Q: A phenylalanine juts from a helix at this site, with methionines and charged residues nearby. The target is a bacterial chemotaxis protein histidine kinase-like protein, and its partner is a 67-residue minibinder.

Target: MAEEKQNSASGPQKPSMPASSPGQNGTILLVDDDHFLLDMYSMKFMQKGFAVEACQSTADALTVLRGGLKPAAILFDIVMPGDDGFSFLSRVKEEKLAEGAKTIALTNQSNDGDKVQAEKLGVDKYVVKASMIPSEVVTMTMEAIGKK

Starting binder: SKKEKEEKFKGELAFIKEEKKRAKERVKKILAYNGGSKENKKRAEIFLKDFEETVKIKFKMYIKENQ

In silico complex, binder last:
């Protein structure tokens, strides 16, 4: 059986992840300008059998999705330079990209406006980054997509 | 060249220092979340273990690429 090779073609990240795994649990799209957190999330997701596409900008994430990526989940930072995560998600929905993907919004601080916007856009999980360490975020994401 | 080797080594040290700085800042936020708690201390310990594993893997890959 031929296995699909995961290429991390977007973003300027060094190859910091373990050798590419087949992604038997699907693909996770990560969108966050914090290189450190991207690395920690990526390692934990790969240890759980996911392929990971890590993007440091919404532009890179949109390029990957327009290229046909069908992630099981999208984890995105709400605040990023040049665009925000809600604008990104709105564009994803308008263009019918990643249909069926679970969406997890990550924020450094909760506020009422962001909670309302997350609800309006149908975000599956809204997480304050300080409240969950990367391993907990991975577990929560797996539960949302129905993986053990 | 000797100058290229020195620049690579400085890059390795700067990478490690920056990663440690970010880990310290994250630990402060974890410990302080919602006024602090014993649970937050356990989370910080797990985070640091995962951080150490992540850095170890990244450093191995960096050295392998630069051989």

How do they meet?

A: Both binder helices touch that residue, the target's Phe36. All the complexes here are models, and the outcomes are predictions drawn from them, not measurements. Each trial mutates the best design so far, the parent, and is compared with it.

Q: What does K29Y/K58Q do?

A: The binder's Lys29 grazes target Ala130, and its Lys58 forms a salt bridge with target Asp39. Predicted affinity falls. Tyr29 rests on Ala130 and hydrogen-bonds to the backbone of target Asn108, while Gln58 hydrogen-bonds to Asp39. Losing the charge pair may hurt, but the two mutations cannot be separated.

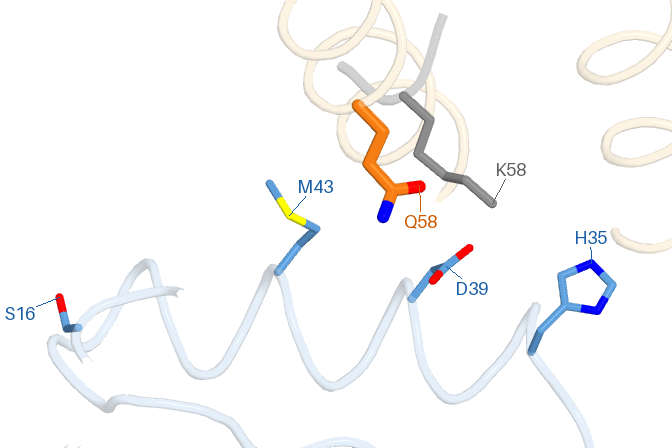
K58Q near target Asp39, with the old side chain gray, the new one orange and target residues blue. These views use one predicted model apiece and draw its polar contacts as dashes; some don't hold up in repeat predictions, and the text doesn't count them.

Q: And E19V?

A: Glu19 sits near the like charge of target Asp39. With valine, predicted affinity falls. The variant has no reliable pose, so contacts cannot explain why.

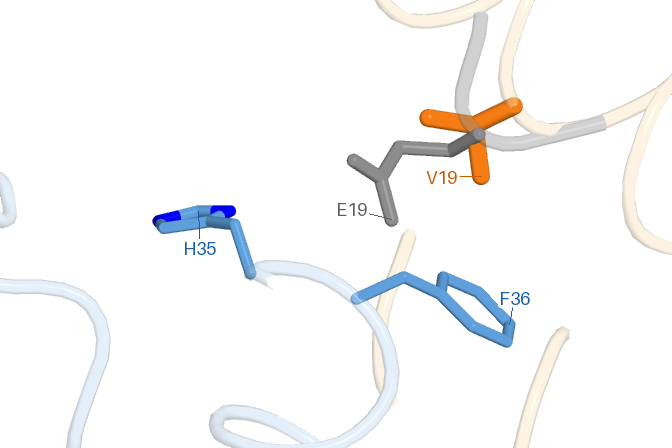
E19V laid onto the parent's pose, beside target His35 and Phe36.

Q: What about A23R/T54V?

A: Ala23 brushes target Phe36, and Thr54 lies against target Asp39, Met40 and Met43. Predicted affinity holds about level, so the parent stays. Val54 keeps those neighbors and adds Phe36, while Arg23 finds no lasting partner.

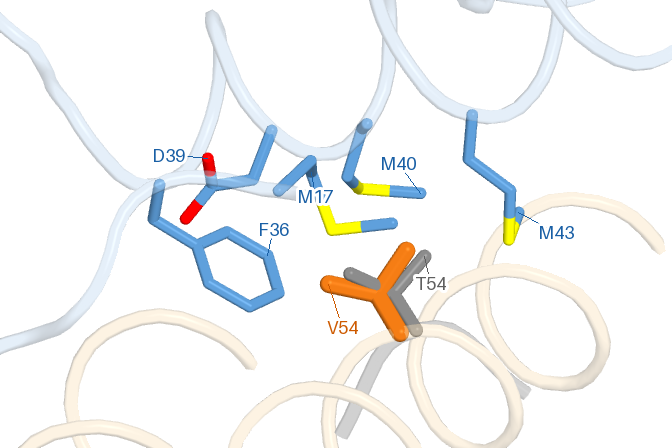
T54V among target Phe36, Asp39, Met40 and Met43.

Q: How does D50M fare?

A: Asp50 makes a salt bridge with target Lys44. Predicted affinity falls, possibly because methionine cannot pair with that charge, though the modelled pose is too uncertain to tell.

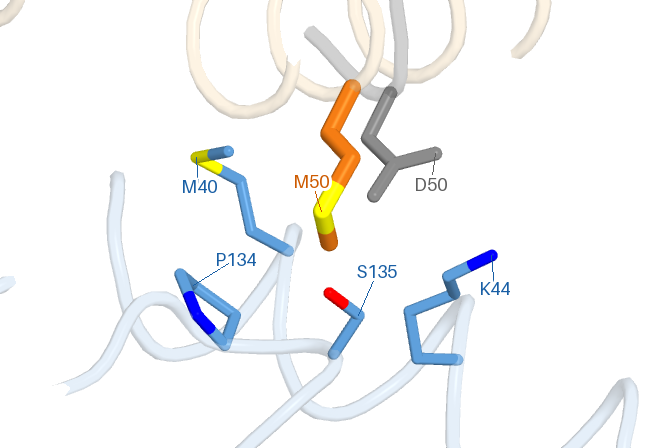
D50M near target Met40 and Lys44.

Q: What happens with R22I/K29M?

A: Arg22 pairs with target Asp34 and leans on Phe36, while Lys29 skims target Ala130. Predicted affinity is little changed, and neither mutation is kept. Ile22 still meets Phe36, and Met29 still skims Ala130. The binder's Arg26 takes up the Asp34 salt bridge, which may compensate.

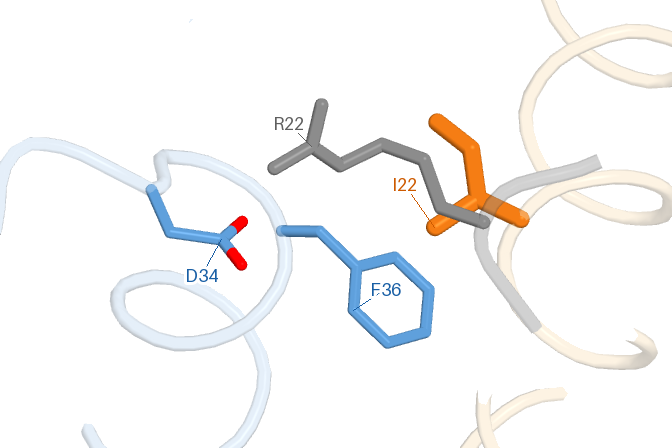
R22I beside target Asp34 and Phe36.

Q: And I30F?

A: Ile30 rests on Ile133 in a target loop. Predicted affinity rises sharply, making this the parent. Phe30 spreads across target Ser131, Met132 and Ile133. The pose shifts, and the binder's Asn34 hydrogen-bonds to the backbone of target Ala130, and its Glu19 to target His35. The broad ring probably covers loop surface that isoleucine cannot reach.

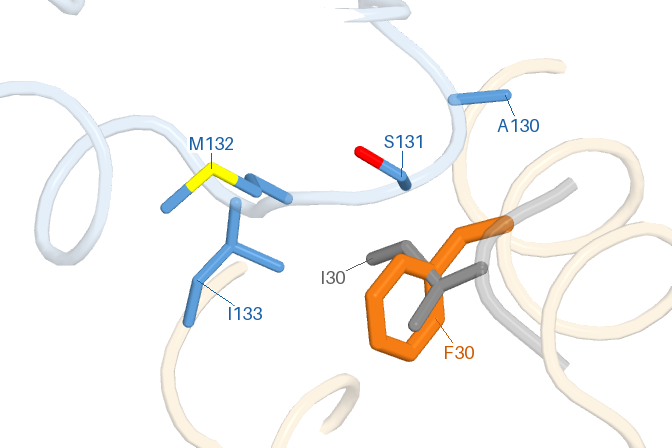
I30F against target Ser131, Met132 and Ile133.

Q: What does K58S do?

A: Lys58 both lies against target Asp39 and pairs with its charge. Predicted affinity falls. Ser58 hardly reaches Asp39, so the likely cost is giving up the salt bridge and packing with nothing in return.

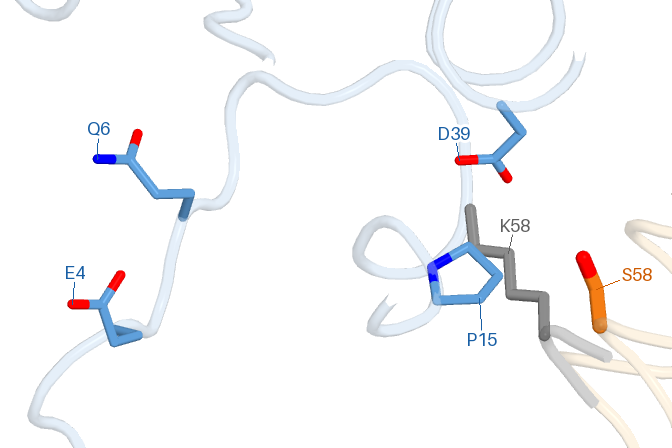
K58S with target Pro15 and Asp39.

Q: How about T54K?

A: Thr54 sits against target Asp39, Met40 and Met43. Here predicted affinity falls steeply. No dependable pose emerges, but a long, charged side chain plausibly fits poorly against the methionines, even with an aspartate nearby.

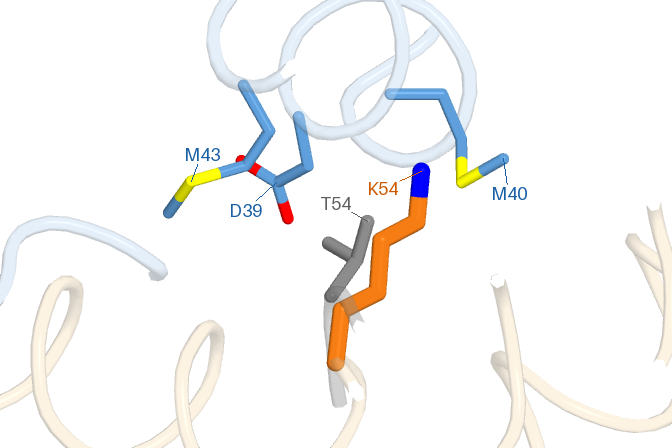
T54K laid onto the parent's pose, by target Asp39, Met40 and Met43.

Q: What comes of E12F/K29V?

A: Glu12 has no stable contact with the target, and Lys29 only brushes target Ala130. Predicted affinity rises, and both mutations join I30F in the parent. Phe12 and Val29 engage the target no more than their predecessors, but the pose shifts, bringing the binder's Phe15 and Thr54 onto target Phe36 as its Phe47 leaves. The contacts offer no clear explanation, and neither mutation can be credited alone.

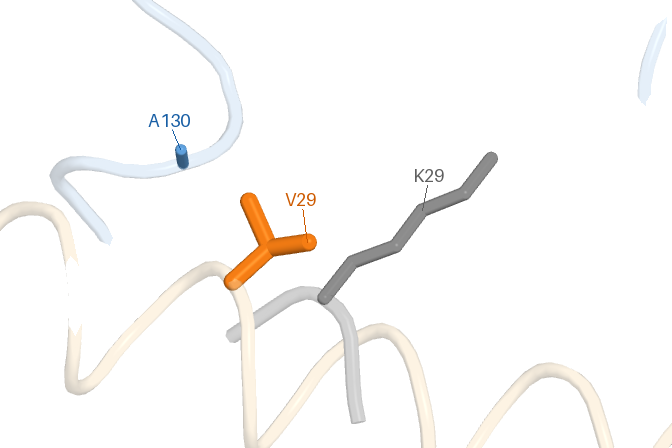
K29V near target Ala130.

Q: And T54L?

A: In this parent, Thr54 touches target Phe36, Asp39 and Met40. Predicted affinity rises, and the mutation is carried forward. Leu54 meets Asp39, Met40 and Met43, and a shift in pose settles the binder's Arg22 and Ala23 on Phe36. Leucine probably fills this methionine-rich patch better than threonine. That would fit the smaller valine making little difference alongside A23R, and charged lysine doing badly.

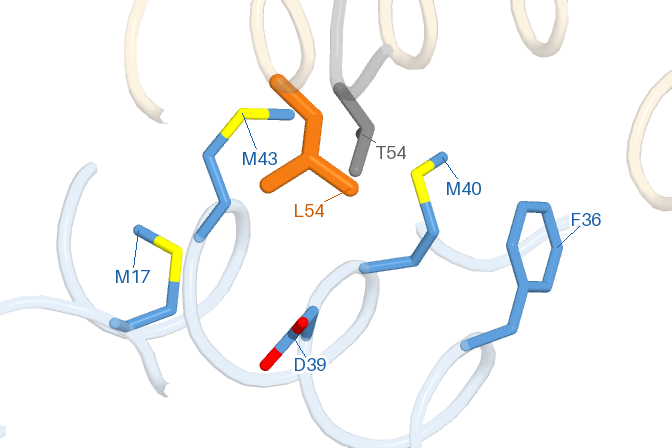
T54L among target Phe36, Asp39, Met40 and Met43.

Q: What does E65K do?

A: Glu65 has no steady partner on the target. Predicted affinity stays about the same, and the parent stands. Lys65 finds no partner either, which probably explains why reversing the charge matters little.

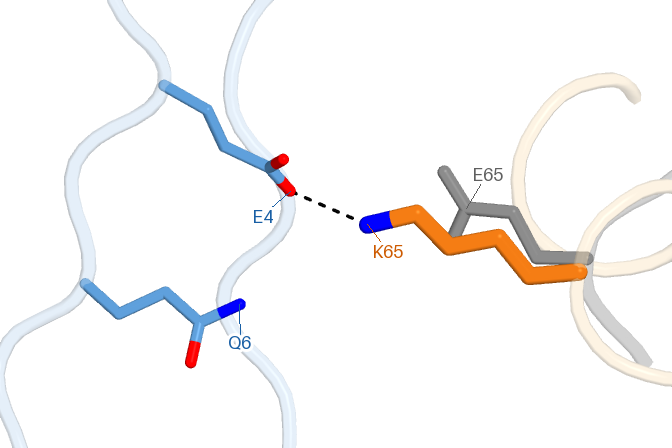
E65K with target Glu4 and Gln6.

Q: How does E19F fare?

A: Glu19 hydrogen-bonds to target His35 while lying near the negative Asp39. There is no clear change in predicted affinity, so glutamate stays. Phe19 lies against target His35, Phe36 and Asp39. That packing may offset the lost hydrogen bond, whereas the earlier valine may be too short to offer as much.

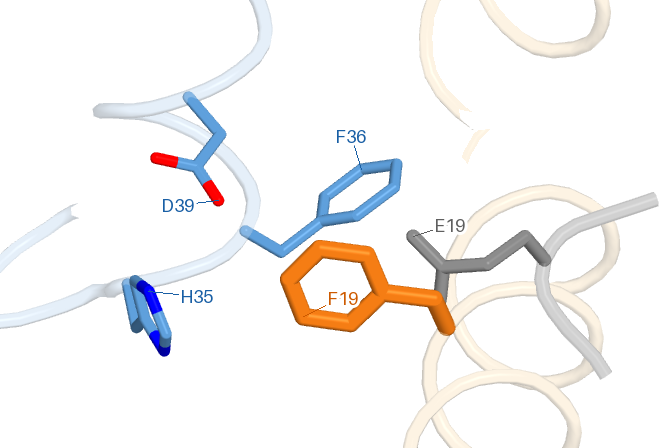
E19F beside target His35, Phe36 and Asp39.

Q: And K21E?

A: Lys21 makes no lasting contact with the target. Predicted affinity is essentially unchanged, and the mutation is not kept. Glu21 makes none either, suggesting a position outside the interface.

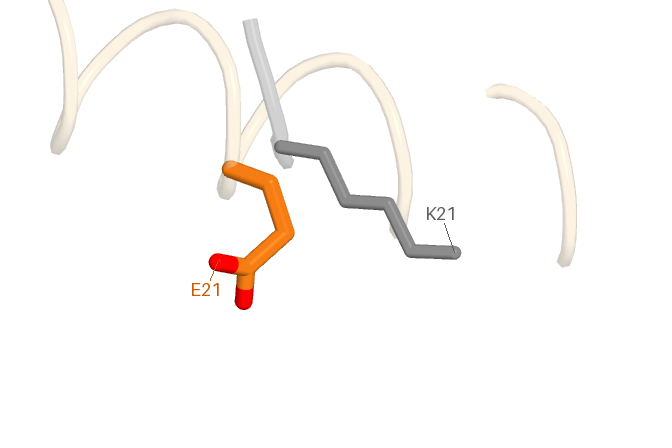
K21E, with no target residue close enough to draw.

Q: What about A23L/M61Q?

A: Ala23 touches target Phe36, and Met61 lies on target Pro15 and Ser16. Predicted affinity holds steady, leaving the parent in place. Leu23 keeps the Phe36 contact, while Gln61 only grazes target Ser16 and Pro18. Both may be tolerated, or their effects may cancel.

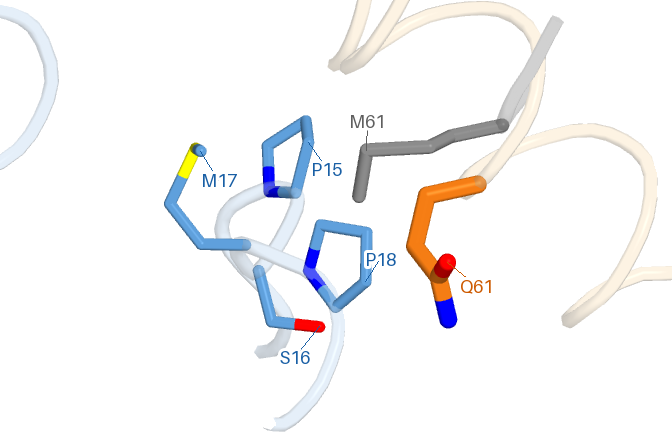
M61Q near target Pro15, Ser16, Met17 and Pro18.

Q: What happens with Y33E/K58F?

A: Tyr33 covers target Val128, Ala130 and Ser131, and Lys58 holds its salt bridge with target Asp39. Predicted affinity comes out about even, so the parent remains. Glu33 retains only Ala130, while Phe58 lies against target Pro15, Met17 and Asp39. The ring may recover through packing what glutamine and serine do not, though the paired mutation leaves this uncertain.

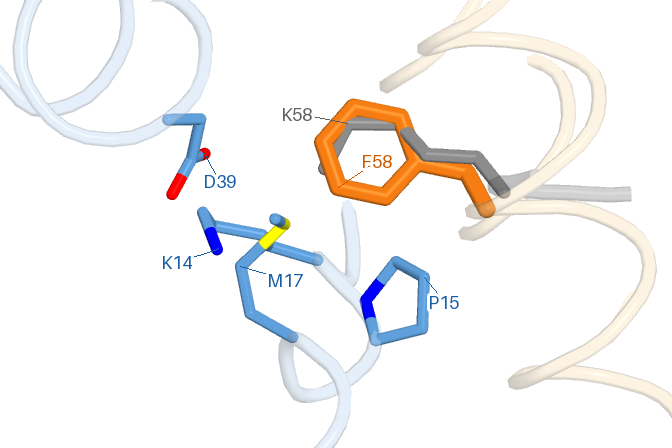
K58F by target Pro15, Met17 and Asp39.

Q: And D50M on the present parent?

A: Asp50 still pairs with target Lys44. Predicted affinity falls, as it does on the starting design. Met50 touches target Met40, Met43, Lys44 and Ser135, but the salt bridge is gone, and the binder's Phe15 and Glu19 lose contact with target His35. The charge pair seems to be worth more here than extra packing.

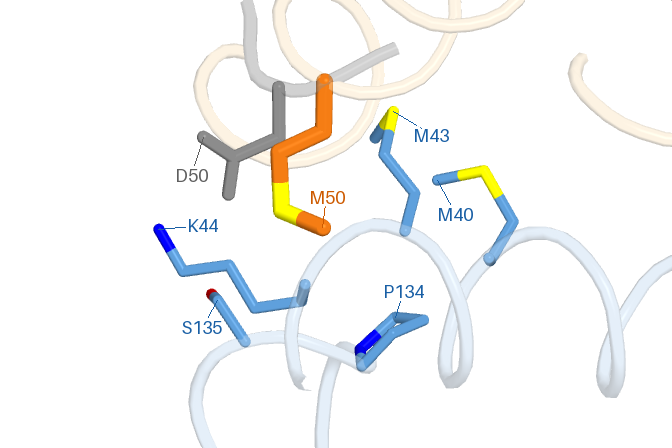
D50M among target Met40, Met43, Lys44 and Ser135.

Q: Which design is best overall?

A: The one carrying E12F/K29V/I30F/T54L. Its predicted affinity is far above that of the start, and its interface is modelled with confidence.

Its sequence: SKKEKEEKFKGFLAFIKEEKKRAKERVKVFLAYNGGSKENKKRAEIFLKDFEELVKIKFKMYIKENQ

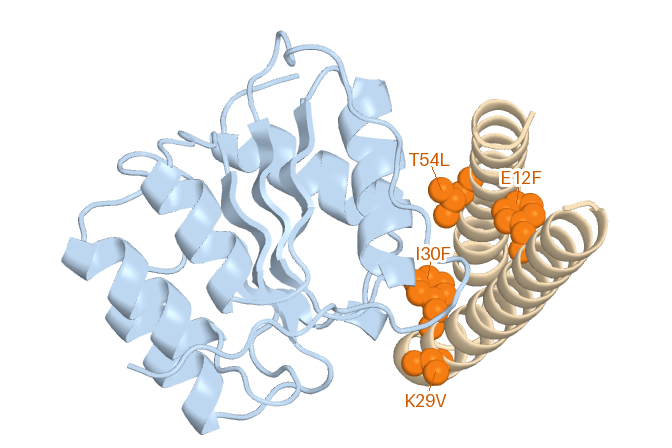
The final complex, target pale blue and binder pale orange, with side chains that differ from the start as orange spheres.

Q: So what does this target want from a binder?

A: The predictions favor an aromatic ring at binder position 30, across the target loop from Ser131 to Ile133, and a leucine-sized hydrophobic side chain at 54, against target Met40 and Met43. In the best model, the binder's Phe47 and Phe51 also cover target Phe36 and Met40, though no trial tests them. Binder Phe12 and Val29 are favored as a pair, for unclear reasons.

Around that core, the predictions favor aspartate at 50 facing target Lys44, and lysine at 58 facing target Asp39, where a large ring may substitute. Position 19 accepts glutamate or phenylalanine, and charge reversal at 21 or 65 matters little. They disfavor valine at 19, methionine at 50, serine at 58 and, most strongly, lysine at 54.